# Mutational analysis of a minibinder against elongation factor P

The target is elongation factor P from Erythrobacteraceae.

Target sequence: MGKSIASRFDHIDIEKSTLRAVIINDDELTLEMDFCLEPQHPDYEEPGEDEECCWHPGLLKFAGISKLQLDRRETDKDGIQRRFAIQKFNIEGTKFDMECEWGDIHLAARSIRVLTE

Starting binder sequence: SKLRPLRVVVPLGDTDDEEAEDVIVYRDDFEERGGAAYIYSSSMNLNSESSKKFMRAARRALARLGITAPVYLVLN

All structures here are modelled, and every effect on binding is a prediction drawn from them rather than a measurement.

1. V71A/Y72I/N76H alters the binder's last strand and terminus, where Val71 and Tyr72 contact target Asn25, Tyr72 also rests on target Ile23, and the Asn76 backbone bonds to target Arg72. The predicted outcome is a large loss of affinity. His76 adds a backbone hydrogen bond to target Trp102, but Ile72 leaves target Ile23, and binder positions 71 and 42 lose their backbone bonds. The smaller side chains probably cover the target strand less well.

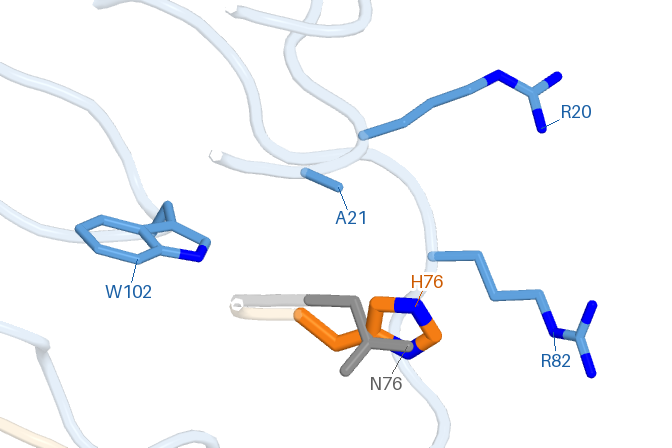
N76H beside target Arg20, Ala21, Arg82 and Trp102, with the old side chain gray, the new one orange and target residues blue. In every panel, a dashed line is a polar contact in that particular model; a bond that most other predictions lack is treated as absent in the text.

2. S43P/N45D/Y72D changes binder Tyr72 and two loop residues: Ser43, which grazes target Arg72, and Asn45, which hydrogen-bonds to its backbone. In silico, this looks like a major downgrade. No reliable pose emerges, although a charged aspartate is plausibly a poor replacement for a ring lying on target Ile23.

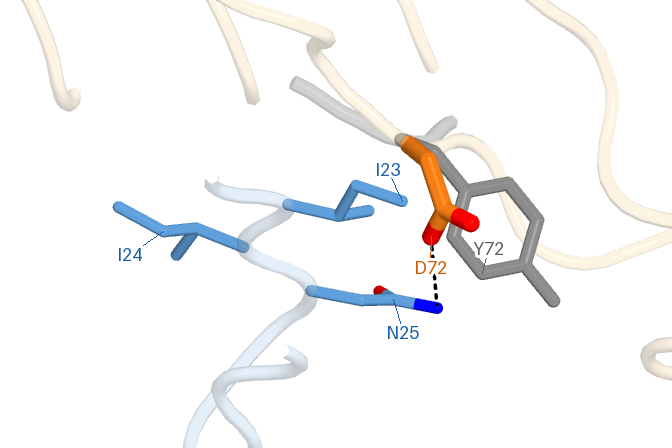
Y72D with target Ile23, Ile24 and Asn25.

3. A36S/S42T/N45S combines a mutation away from the interface with two at loop residues that hydrogen-bond to target Arg72. Relative to the incumbent, still the starting design, predicted binding improves, and all three are carried forward. Thr42 and Ser45 preserve the same bonds, while Ser36 stays off the target. Small hydroxyl side chains may suit this loop, but the contacts do not explain the gain.

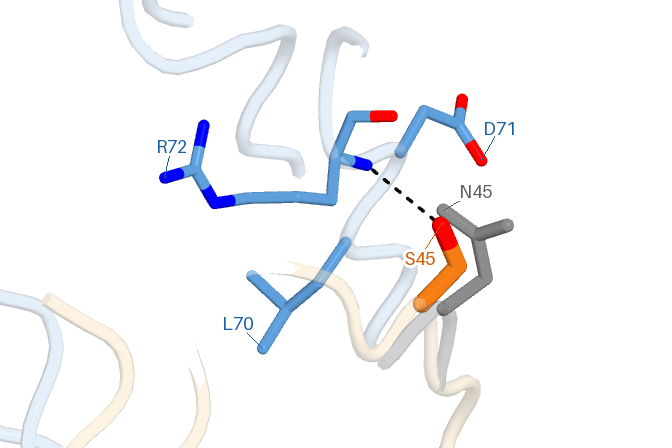
N45S with target Leu70, Asp71 and Arg72.

4. S48M/P70Q/Y72M replaces binder Tyr72, the non-contacting Pro70, and Ser48, a helix residue that hydrogen-bonds to the backbone of target Lys67 and Leu68. Computationally, the variant compares unfavorably with the incumbent. Met48 packs against target Ile65, Ser66 and Leu68 but forfeits the side-chain bonds; Gln70 reaches target Asn25, and Met72 keeps the tyrosine's partners. Bonds to target Arg72 shift from binder Thr42 and Ser45 to Ser41 and Met44, and Val71 loses its bond. The extra packing apparently fails to compensate.

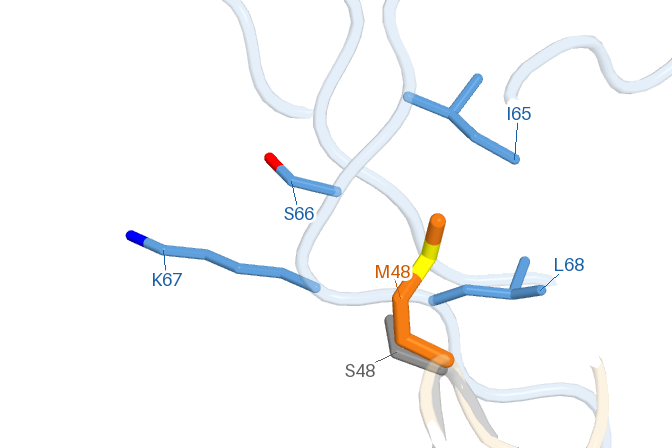
S48M with target Ile65, Ser66, Lys67 and Leu68.

5. S45W/V71H/Y72E/N76V mutates binder Ser45 and Asn76, both bonded to target Arg72, and Val71 and Tyr72, both touching target Asn25. This binder is expected to adhere far worse than the incumbent. Its placement is too uncertain to assign contacts; bulk in the loop and charge beside target Ile23 are both possible causes.

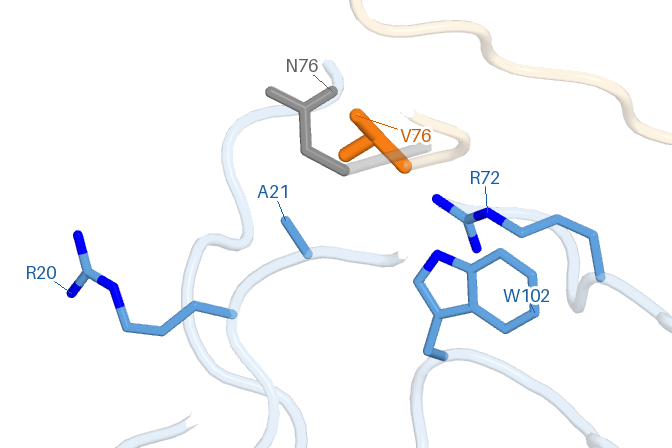
N76V with target Arg20, Ala21, Arg72 and Trp102.

6. S43G/S45P/S48N/N76R alters the binder's Ser43, Ser45 and Asn76, all near target Arg72, and Ser48, bonded to target Lys67 and Leu68. A large drop in affinity is predicted. Arg76 keeps the terminal backbone bond, but Asn48 holds only target Leu68, Pro45 makes no stable contact, and Thr42 releases target Arg72. Proline cannot donate a hydrogen bond and, with a flexible glycine nearby, may reshape the loop.

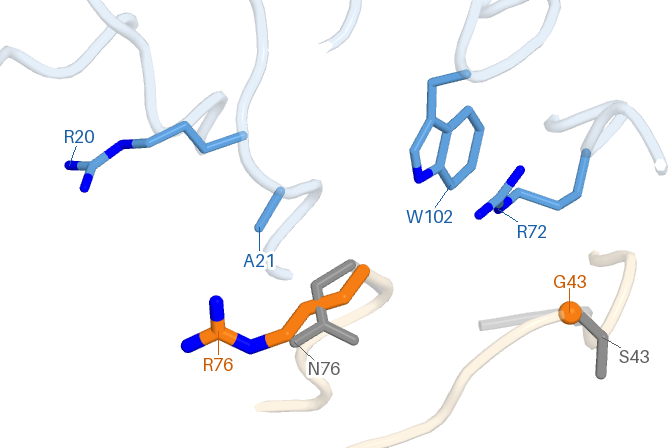
N76R and S43G with target Arg20, Ala21, Arg72 and Trp102.

7. S45Y/L46H/M55R/Y72D changes binder Ser45 and Tyr72 along with Leu46, whose backbone pairs with target Leu70, and Met55, a helix residue brushing target Ile24. In the model, this appears to be a severe setback, with no dependable docking. Placing polar or charged groups near target Leu70, Ile24 and Ile23 together is probably costly.

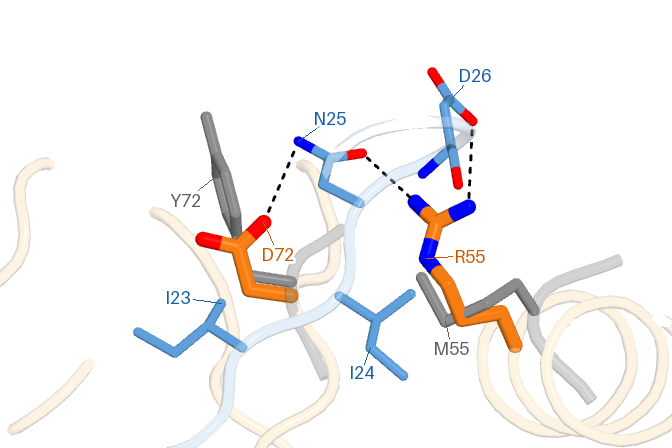
Y72D and M55R with target Ile23, Ile24, Asn25 and Asp26.

8. R27E/R33K/S48E/N76R changes two binder arginines outside the interface, plus Ser48, bonded to target Lys67 and Leu68, and Asn76, bonded to target Arg72. Computed binding improves on the incumbent, and all four mutations are retained. Glu48 bonds to the backbone of target Lys67 and keeps its main-chain pairing with target Leu68. Arg76 preserves its backbone bond despite approaching the like charge of target Arg82. Glutamate may suit the start of a helix near a lysine, but no mutation can be credited alone, and N76R also appeared in the unsuccessful variant 6.

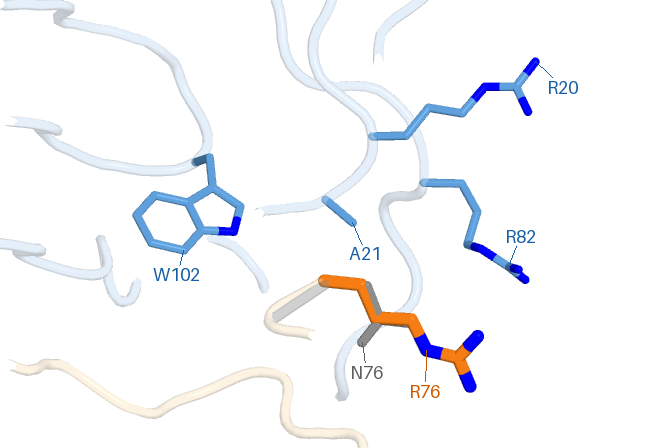
N76R with target Arg20, Ala21, Arg82 and Trp102.

9. M44N/L46F/M55F/L73I replaces binder Met44 and Met55, which touch the target only lightly, and Leu46 and Leu73, which pair with the backbone of target Leu70 and Ile24 respectively. The modelled variant binds much less favorably than the incumbent. Both phenylalanines pack on target Ile24, and Asn44 pairs with target Arg72. However, Ile73 no longer packs on target Ile24, Leu75 leaves target Val22, and Thr42 and Ser45 lose their bonds. The rings may crowd out existing contacts.

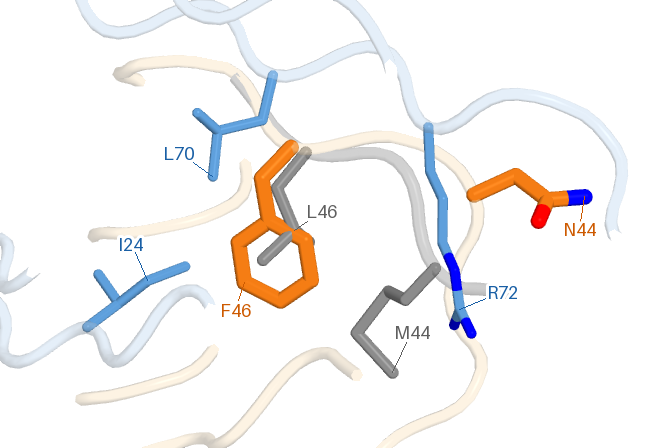
L46F and M44N with target Ile24, Leu70 and Arg72.

10. S45D/E48T/Y72F/L75Q mutates binder Ser45, Glu48 and Tyr72, which contact target Arg72, Lys67 and Ile23 respectively, and Leu75, which lies against target Val22 and Trp102. It is predicted to hold the target far more weakly than the incumbent. No pose can be trusted, though a polar glutamine seems ill suited to the leucine's hydrophobic site.

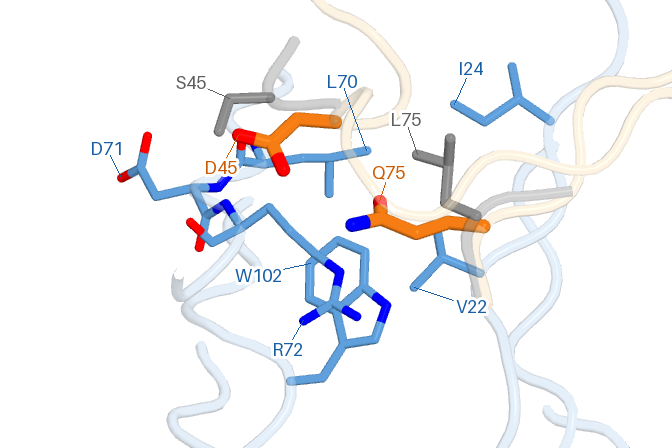
L75Q and S45D, overlaid on the earlier design's pose, with target Val22, Ile24, Leu70, Asp71, Arg72 and Trp102.

11. S51D changes a binder helix residue that just reaches target Leu68. The prediction is a loss of affinity. Asp51 now presses on that leucine, and binder Leu46 gains packing on target Leu70. The likely penalty is a carboxylate partly shielded from water by a hydrophobic side chain.

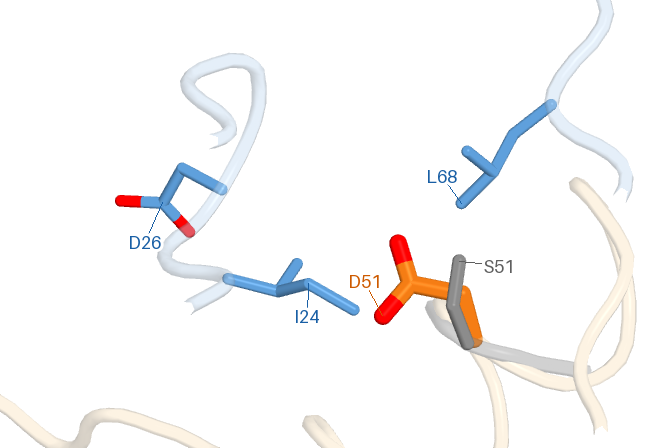
S51D with target Ile24, Asp26 and Leu68.

12. D28N removes a charge from the binder's second strand, at a position with no lasting target contact. In silico, this looks like an upgrade, and it joins the incumbent. Asn28 also stays clear of the target, so the contacts offer no explanation. Reduced repulsion from an acidic target is one possibility.

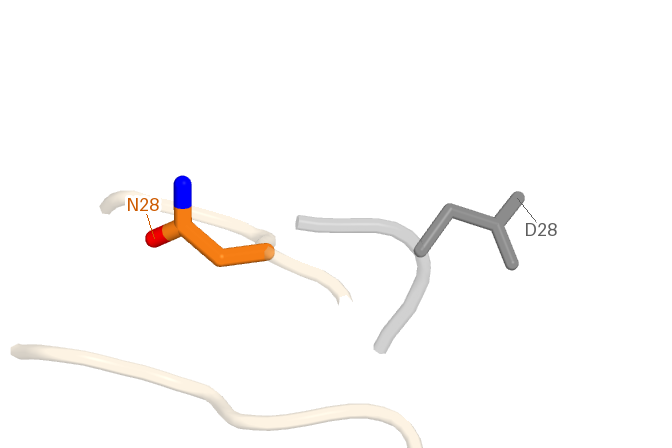
D28N, with the old binder overlaid on the new pose and no target residue near enough to draw.

13. L46P/E48A/Y72F/L73D alters binder Tyr72, which lies on target Ile23 and Asn25, and Leu46, Glu48 and Leu73, whose backbones pair with target Leu70, Leu68 and Ile24 respectively. Against the incumbent, predicted binding deteriorates sharply, and no credible complex forms. Proline removes a backbone NH and aspartate brings charge to target Ile24, so either could disrupt the pairing.

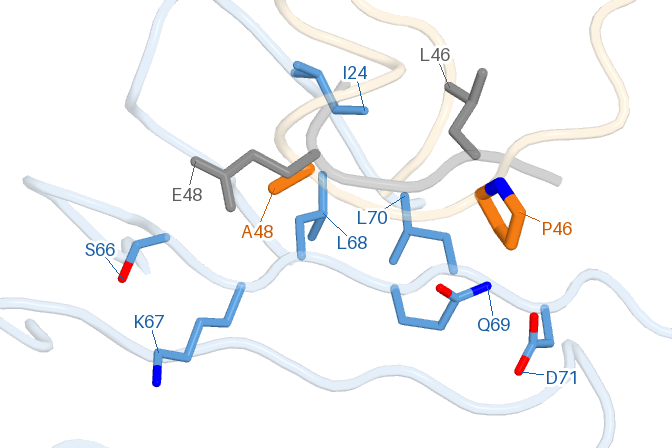
E48A and L46P, overlaid on the earlier design's pose, with target Ile24, Ser66, Lys67, Leu68, Gln69, Leu70 and Asp71.

14. T42E/M44Y/S45K remodels the binder loop in which Thr42 and Ser45 bond to target Arg72 and Met44 skims it. Computationally, the variant compares very poorly with the incumbent. Glu42 keeps the backbone bond, Tyr44 remains peripheral, and Leu46 gains packing on target Leu70, but Lys45 loses the bond to target Arg72. Lysine may be too long to substitute for the serine hydroxyl.

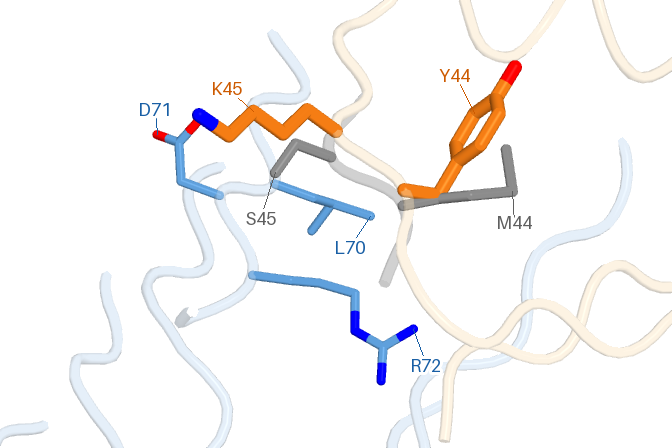
S45K and M44Y with target Leu70, Asp71 and Arg72.

15. N47A trims a binder loop residue in marginal contact with target Leu68 and Gln69. This binder is expected to stick about as well as the incumbent, and the mutation is not adopted. Ala47 makes the same faint contacts, suggesting that the amide contributes little.

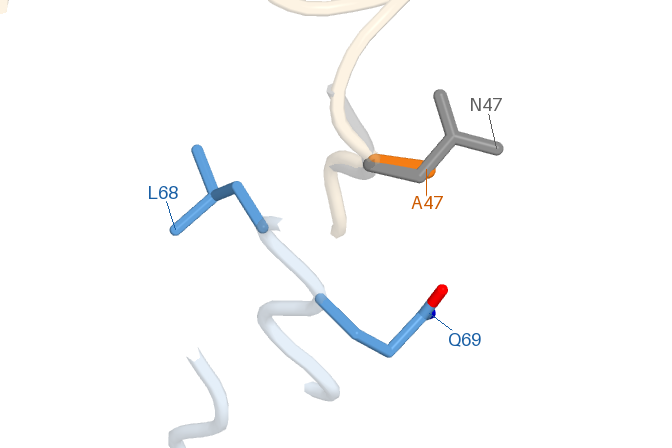
N47A with target Leu68 and Gln69.

16. L75F enlarges the binder residue that packs on target Val22 and Trp102 and bonds to both through its backbone. Predicted affinity falls. Phe75 extends its packing to target Ile24 and Leu70 but loses the bond to target Trp102. The ring probably fits only by displacing the backbone.

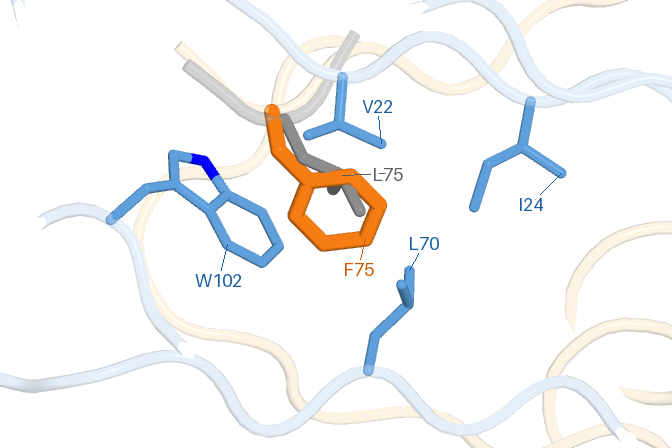
L75F with target Val22, Ile24, Leu70 and Trp102.

The best design is variant 12, which carries R27E/D28N/R33K/A36S/S42T/N45S/S48E/N76R. It has a confidently modelled interface and is predicted to bind far better than the starting design.

Final binder sequence: SKLRPLRVVVPLGDTDDEEAEDVIVYENDFEEKGGSAYIYSTSMSLNEESSKKFMRAARRALARLGITAPVYLVLR

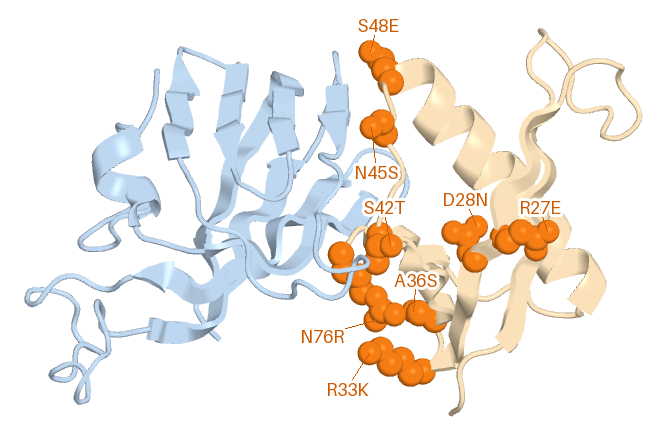
The final complex, with the target pale blue, the binder pale orange and side chains that differ from the start as orange spheres.

The predictions favor a binder that pairs its backbone with two stretches of this target. Along target Val22 to Asn25, binder residues 71 to 75 supply a largely hydrophobic strand. Leu75 is preferred to phenylalanine, while Leu73 and Val74 pack on target Ile24 and Ile23. Every variant replacing Tyr72 fares worse, although none changes it alone.

Along target Ser66 to Arg72, the favored binder has Leu46 pairing with target Leu70, a hydrogen-bonding Glu48, and a small polar residue at 45, with the backbones of Thr42 and Arg76 also holding target Arg72. Binder Arg59 forms a salt bridge with target Asp26, a contact no variant tests, and position 47 tolerates alanine.

The models disfavor aspartate at binder position 51 and, on the weaker evidence of combined mutations, proline or bulky residues in the contact loop and charged or polar groups facing the target's hydrophobic side chains. Added packing is not expected to help when it costs existing hydrogen bonds.